Q: What surface of the target does the binder cover?

A: The target is Cas2, a CRISPR-associated protein from Zooshikella. A 70-residue minibinder pairs its first strand with an exposed target strand and lays its second helix across the neighboring hydrophobic face of the sheet. A target helix and some charged loops border the site.

Q: The target sequence is MAIYYIAYELHDGELDDYCSMDEVLQKLGAKKIMPFMWFIQLPGSQVKIFEMIKKYLPDPEHDKLLVIKPREVCKTKTLSFIPGTKALAVETPVT

The starting binder is DEEEELARKAQEFFKENPELAEFVDEFFGKKFLPIFRKLGIEVDSFEVFAGNKTAEFKKEKGRPLFVKSS

Predicted structure:
């Protein structure tokens, strides 16, 4: 399982374009954790999720997509921002 | 120096792609990194698409590396 954070921006996008992109991300199993950030957990590689989302952009000449892969330090210590829980596990790096 | 050459290449890429540079700085640099730093989340890599171009940035031995553009 791999964790990804996703952000996108549509140039001159209409409300319907943003709704369509949100539906794509939701169908992939992503959760909107902030107004500008989506969270997804998938068994696939970052390249595949990036290419899957990119092809749905309505104006690829001007639209923007960002996919971030966080480093997994330890599964017991690597609880990233998880939507719908108050238990945001924050592990400070050991010096 | 190889590090100076890599840094110069990265600067030239961002100069040639101002929309990509602005998007990365606004979202990744100003919004995501402060949150990730507070939560102790390290970034392994990221991919960005802007201006019909793709770039991937990933750390190798603890430093950023420009991997590809299309």
């Amino acid at each position: 399982m791999a964790i990804y954070y996703i952000a996108y921006e549509l140039h001159d996008g209409e409300l319907d374009d943003y709704c369509s992109m949100d539906e794509v991300l939701q169908k992939l199993g992503a959760k909107k954790i902030m107004p500008f950030m989506w969270f997804i957990q998938l068994p696939g590689s970052q390249v595949k999720i990036f290419e899957m989302i990119k092809k749905y952009l309505p104006d690829p000449e001007h639209d923007k997509l960002l996919v971030i892969k966080p480093r997994e330090v330890c599964k017991t210590k690597t609880l990233s921002f998880i939507p719908g829980t108050k238990a945001l596990a924050v592990e400070t790096p050991v010096t | 120096d190889e590090e100076e050459e890599l840094a110069r290449k990265a600067q030239e890429f961002f100069k040639e792609n101002p929309e990509l540079a602005e998007f990365v700085d606004e979202f990744f640099g100003k919004k995501f990194l402060p949150i990730f730093r507070k939560l102790g989340i390290e970034v392994d890599s990221f991919e960005v698409f802007a201006g019909n171009k793709t770039a991937e940035f990933k750390k190798e031995k603890g430093r950023p590396l420009f991997v590809k553009s299309s």

What are the outcomes based on?

A: All structures here are computed, and every effect on binding reflects how a structure prediction model judges the interface, with nothing measured. Each mutant is built on, and compared with, the best design so far, called the working design.

Q: What does F27Y+F32Y+I41Q do?

A: It ranks about the same, with a shifted pose. On the binder's second helix, Y27 keeps the target's A7 and F36, while Y32 gives up target L66 but hydrogen-bonds to the backbone of target I6 and F36. In the following loop, Q41 bonds to the backbone of target R71. The added polar contacts bring no net gain, so the starting design stays.

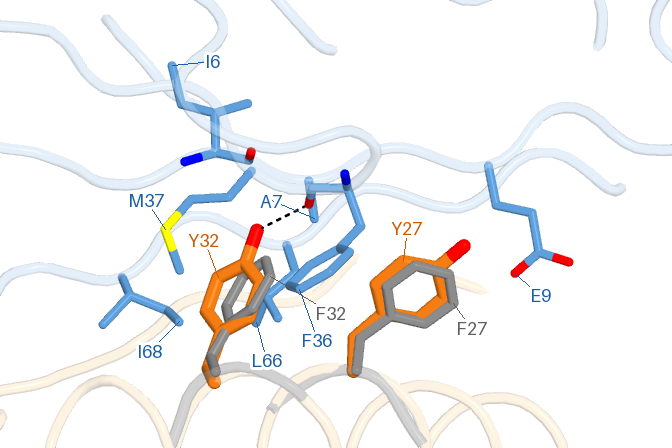
F27Y and F32Y near target A7, F36, M37 and I68, with old side chains gray, new ones orange and target residues blue. Dashes in these pictures mark polar contacts in a single prediction; the text counts only contacts that most of the models share.

Q: What about I35L, on the same helix?

A: The ranking hardly moves. Binder I35 rests on target M34 and F36, whereas leucine only grazes M34 in a shifted pose. That packing seems to matter little at this stage, and the mutation is not kept.

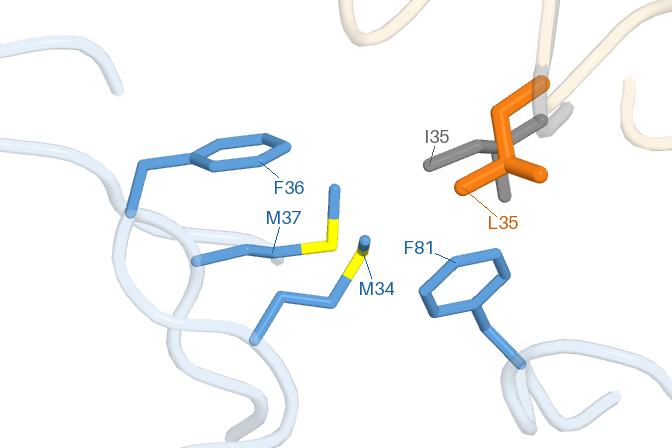
I35L with target M34, F36, M37 and F81.

Q: How does E19D+F36P+E42L fare?

A: It ranks far worse, and the binder docks differently. Binder F36 covers target Y5 and I68, but proline has no lasting contact and probably disrupts the helix. Leucine at loop position 42 loses the glutamate's salt bridge and backbone pairing with target R71. Binder residue 19 trades a faint contact with target K64 for one with F81. The blame cannot be divided among the three.

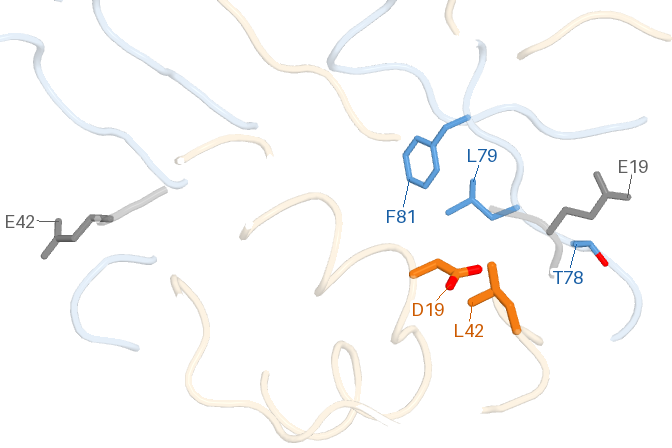
E42L and E19D with target T78, L79 and F81.

Q: And F49L, in the binder's first strand?

A: Predicted binding is essentially unchanged. Leucine keeps the packing against target F50 and K54 and the backbone bond to L65, but no longer reaches L57 or P60. An aromatic ring appears unnecessary here, though leucine earns no place in the working design.

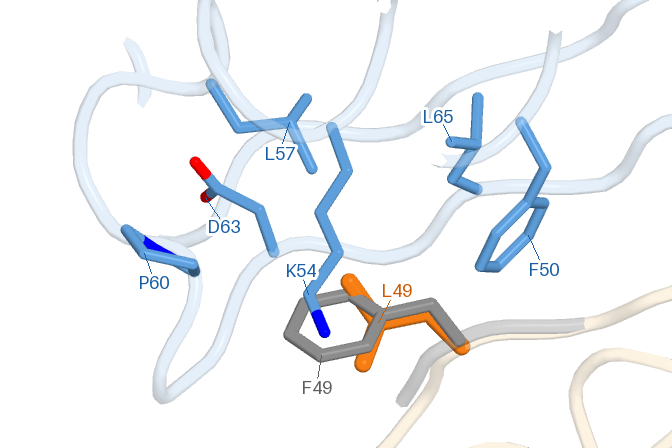
F49L among target F50, K54, L57 and P60.

Q: What happens with D44E, at the start of that strand?

A: The modelled interface is about as good as before, so D44 stays. Both acids pair with the backbone of target K69 and lie against R71. The longer glutamate also leans on K69 as the pose shifts, to no evident benefit.

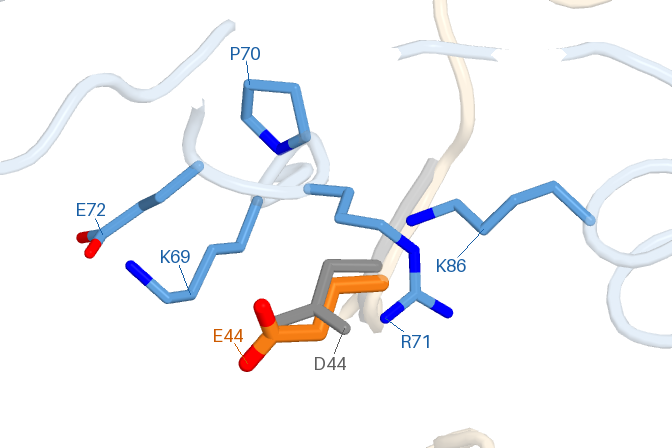
D44E beside target K69, P70 and R71.

Q: What comes of F32I+E47I?

A: The modelled interface improves, and this becomes the working design. Binder I47 keeps the glutamate's contact with target F50 and backbone bond to V67, and adds packing on Q46 and V47. A branched hydrophobic residue plausibly suits both the strand and this largely nonpolar patch. The smaller I32 retains only target M37 and I68, while binder F27 and F28 move onto L66. Neither mutation is tested alone, so they share the credit.

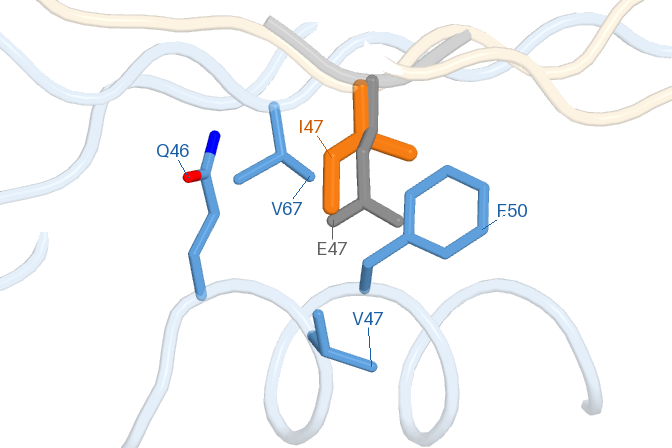
E47I with target Q46, V47, F50 and V67.

Q: What is the effect of F49K?

A: It is predicted to strengthen binding and is carried forward. Like phenylalanine, lysine lies along target F50, K54 and L57 and pairs with the backbone of L65. Its tip also hydrogen-bonds to the backbone of target P60 and D63. Since leucine makes no difference here, the likely advantage is a hydrocarbon stem ending in a donor that reaches those loop carbonyls.

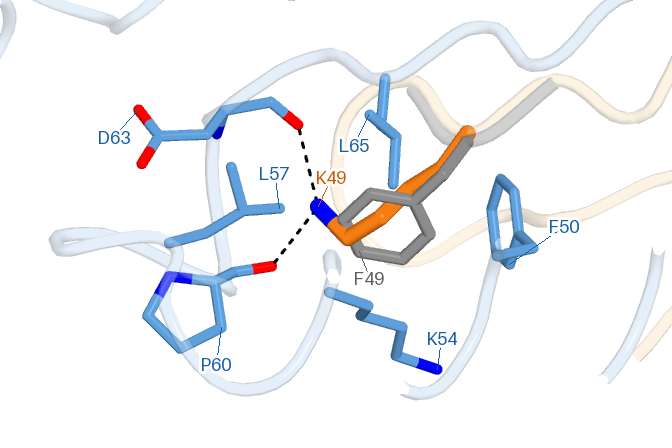
F49K with target F50, K54, L57, P60 and D63.

Q: How about K38R, late in the second helix?

A: It makes no appreciable difference to the ranking and is dropped. Neither side chain stays in contact with the target, and the charge is the same.

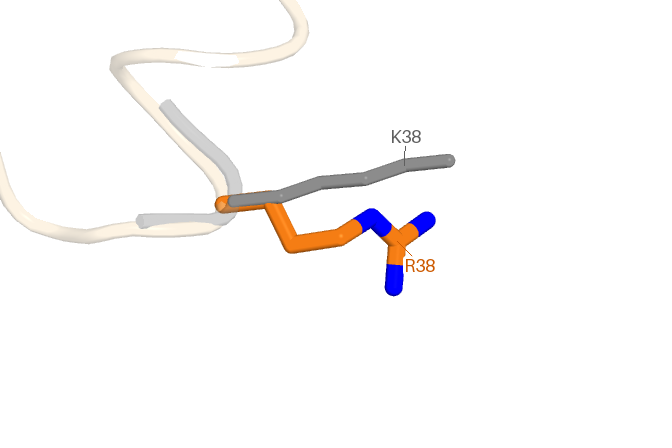
K38R, with no target residue close enough to draw.

Q: What does V43I do, in the loop before the first strand?

A: The mutant ranks worse. Isoleucine sits on target I68 as valine does, but the pose shifts, and binder residues 43 and 59 lose their backbone hydrogen bonds to target R71. Some new packing elsewhere does not compensate. There may be little room for the extra carbon, so valine stays.

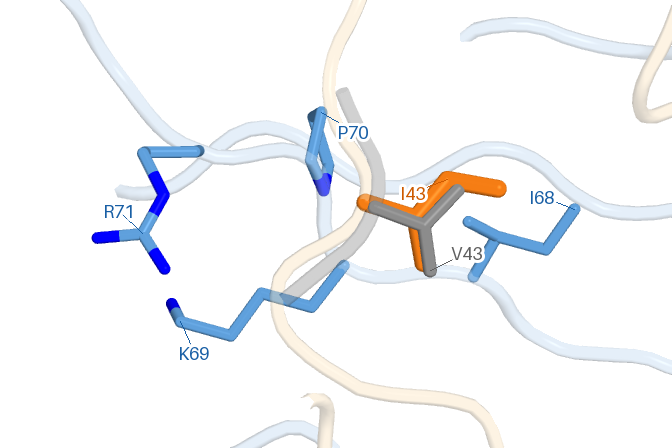
V43I next to target I68, K69, P70 and R71.

Q: And L39Q, at the end of the second helix?

A: This is expected to be a much weaker binder and is discarded. Binder L39 only brushes target M34, and glutamine makes no persistent contact, which hardly explains so large a drop. Binder V43 and K59 also lose their backbone bonds to target R71, so the leucine may help hold the adjoining loop in place.

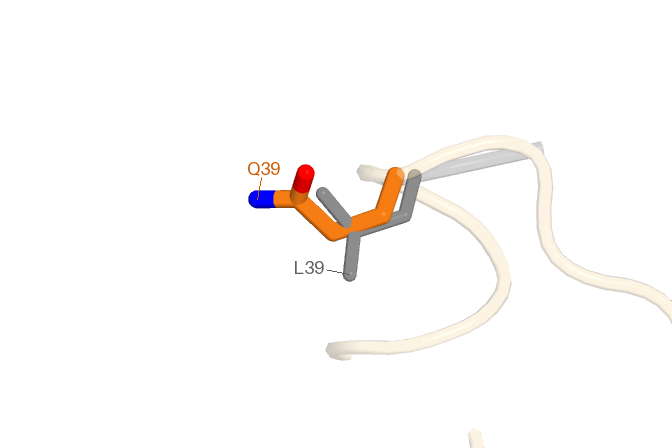
L39Q, with no target residue near enough to show.

Q: Does N52G, between the binder's strands, change anything?

A: It ranks level with the working design, which stays. Asparagine and glycine both make only glancing contact with target E61, so this side chain seems to contribute little.

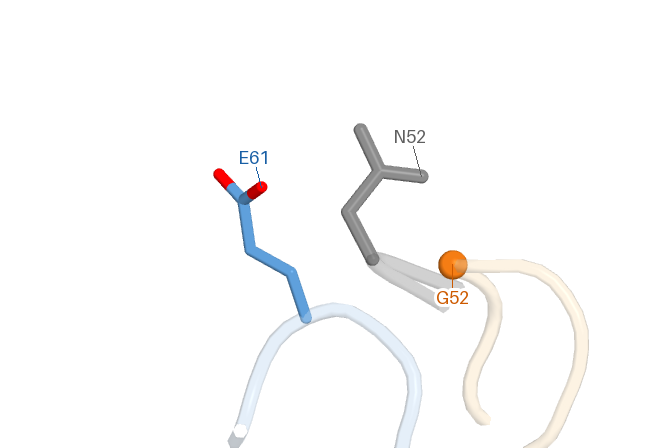
N52G near target E61.

Q: How does K31R+I32V+K59M turn out?

A: It ranks better and becomes the working design. On the helix, R31 has less contact with target F36 than lysine does, and V32 keeps only M37, releasing F36 and I68. In the second strand, M59 retains the backbone bond to target R71. Meanwhile binder F27 gains target L66, and I35 gains target F36. The helix may seat better, or removing a positive charge near R71 may help, but the contacts single out no mutation.

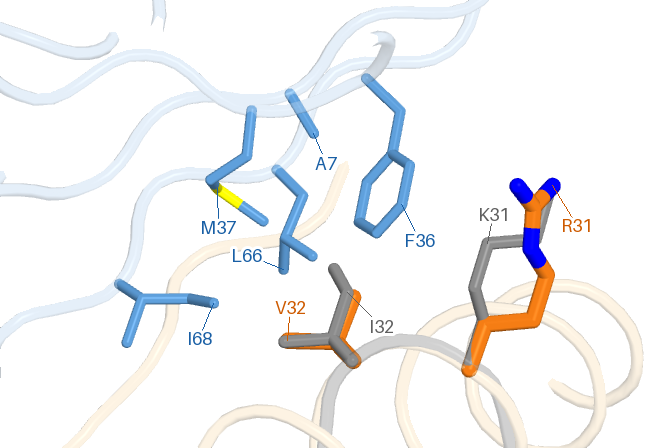
I32V and K31R with target F36, M37, L66 and I68.

Q: What about F27V+K49R+A50I?

A: The modelled interface deteriorates sharply, so none is kept. Binder F27 covers target A7, F36 and L66, which valine can scarcely reach. R49 still bonds to the backbone of target P60, but loses D63 and the packing on L57 and P60, and brings its charge close to K54. Binder I50 rests on target K64 as alanine does. The losses at 27 and 49 are both plausible causes.

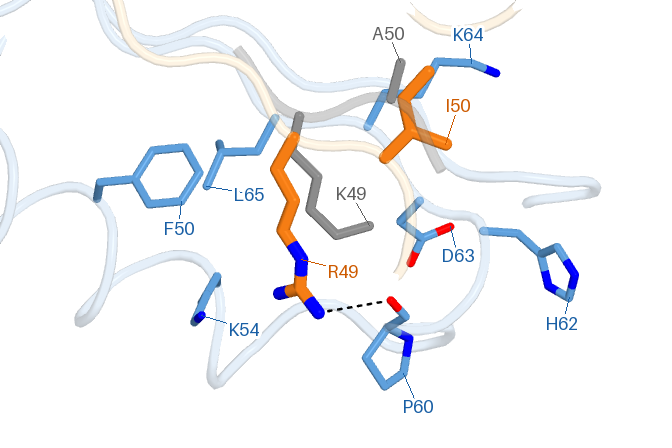
K49R and A50I with target F50, K54, P60, D63 and K64.

Q: What does E42P do?

A: It is predicted to weaken binding, and E42 stays. Proline preserves the backbone pairing with target R71 and adds packing on V73, but cannot form the salt bridge. That suggests the negative charge is useful, although proline also constrains the loop.

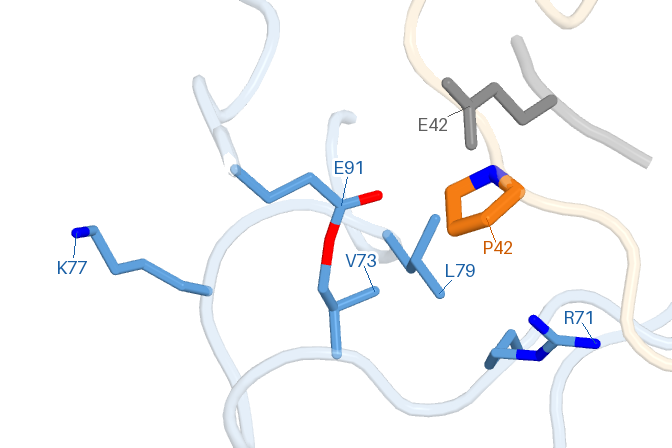
E42P near target R71 and V73.

Q: And F28K+E42D+K49E?

A: The combination ranks far worse and is set aside. Lysine at binder position 28 abandons target L66 and I68, hydrophobic residues well suited to phenylalanine. D42 keeps the salt bridge to target R71. E49 forms one with target K54 but loses L57 and the backbone bonds to P60 and D63, since a carboxylate cannot donate to carbonyls. The new charge pair does not rescue the mutant.

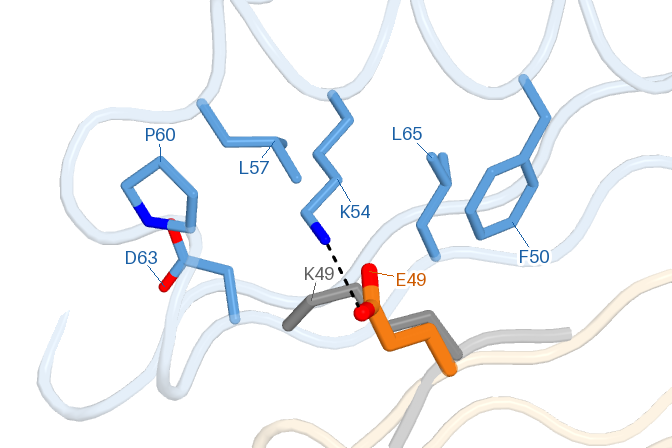
K49E with target F50, K54, P60 and D63.

Q: How does V43Q+I47Y compare?

A: Predicted binding is much weaker, so the working design holds. Binder Q43 still meets target I68 and R71, and Y47 still meets Q46, V47 and F50. With the same partners, the contacts do not explain the drop. Both replacements are larger and more polar and lack branching next to the backbone, so a poorer fit is possible.

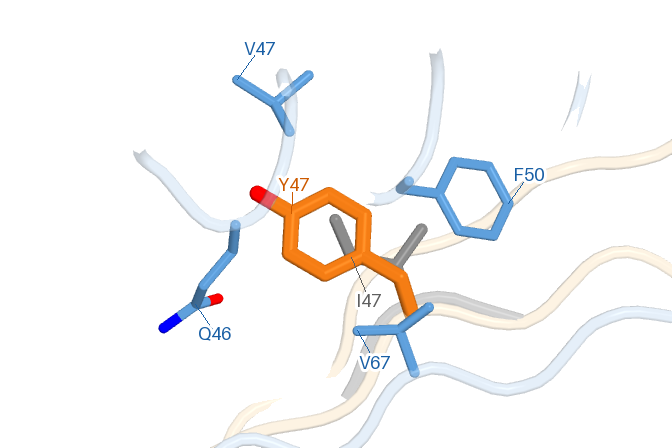
I47Y against target Q46, V47, F50 and V67.

Q: What follows from F46I+N52G?

A: The modelled interface neither gains nor loses overall, and the pair is not adopted. In the binder's first strand, isoleucine covers target L66 and I68 as phenylalanine does, suggesting that either hydrophobic shape serves. G52 makes a backbone bond with target E61, while binder E19 loses its salt bridge to target K64.

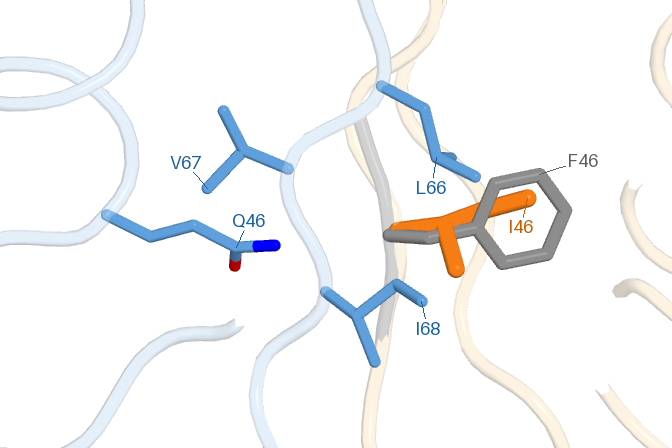
F46I with target L66, V67 and I68.

Q: What does V43I do on the current working design?

A: Again it ranks worse, and valine stays. This time isoleucine keeps both the packing on target I68 and the backbone bond to R71. Losing that bond therefore cannot be the whole explanation, and a tight size limit, though only inferred, fits both cases.

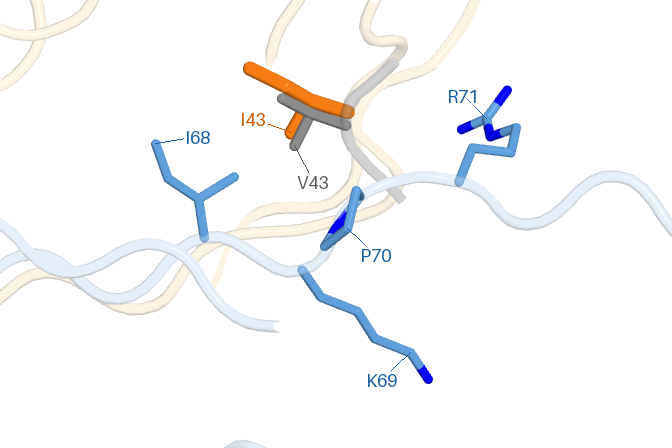
V43I beside target I68 and R71.

Q: How does F23I+F28W+S45D fare?

A: It is expected to be a far weaker binder and is not kept. On the helix, I23 retains target K64 but loses the phenylalanine's contact with L66, while the bulkier W28 stays on L66 and I68. In the strand, D45 keeps the backbone pairing with target K69 and packs against it, but gives up serine's hydrogen bond to Q46. Binder V32 also moves off target M37, and E19 loses its salt bridge to K64. No single cause is isolated.

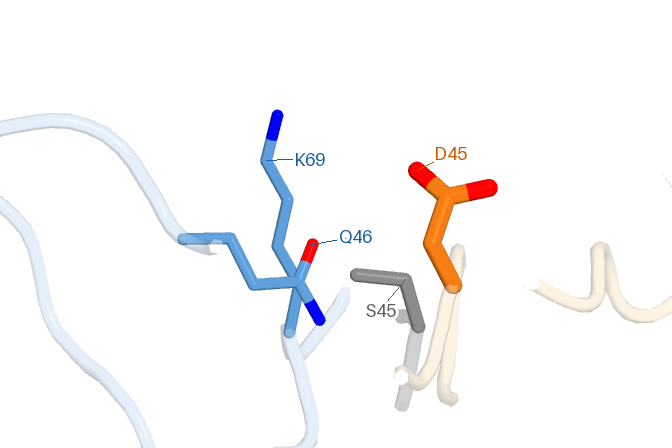
S45D with target Q46 and K69.

Q: Which design is best overall?

A: The one carrying K31R+F32V+E47I+F49K+K59M relative to the start. It ranks far better than the starting binder, and its interface is predicted with confidence.

Its sequence is DEEEELARKAQEFFKENPELAEFVDEFFGKRVLPIFRKLGIEVDSFIVKAGNKTAEFKMEKGRPLFVKSS

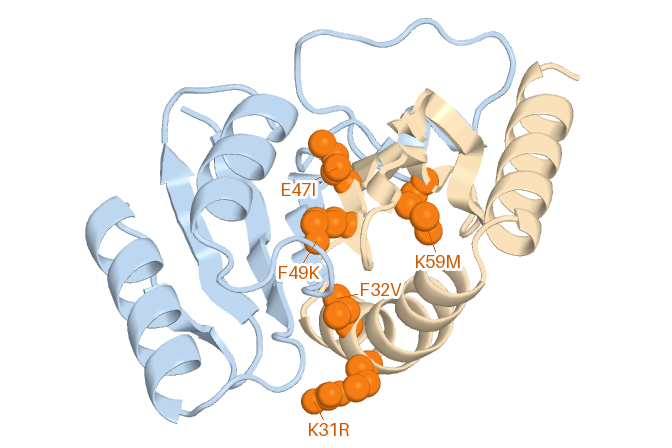
The final complex, with the target pale blue, the binder pale orange and side chains that differ from the start as orange spheres.

Q: What does this target want from a binder?

A: The predictions favor a strand paired with the backbone of target L65, V67 and K69, continuing to R71. The clearest side-chain preference is lysine at binder position 49, lying along target F50 and K54 and donating to the backbone of P60 and D63. Isoleucine at binder position 47 suits target V47 and F50, though it arrives with another mutation. Position 46 accepts phenylalanine or isoleucine over target L66 and I68.

On the helix, the best design keeps phenylalanines at 23, 27, 28 and 36, covering target Y5, A7, F36, L66 and I68, with a smaller hydrophobic residue at 32 on target M37. Mutants replacing those rings with aliphatic or charged residues or proline mostly deserve caution, since each ranks far worse, although always with other mutations present. The binder's loop favors glutamate at 42, facing target R71, and valine at 43, on target I68.

The predictions argue against enlarging binder V43, putting proline at 42 or making L39 polar, despite its slight contact. Arginine and glutamate at 49 and tyrosine at 47 appear only in poorly ranked combinations. The substitutions tried at binder positions 35, 38, 44 and 52 make little predicted difference.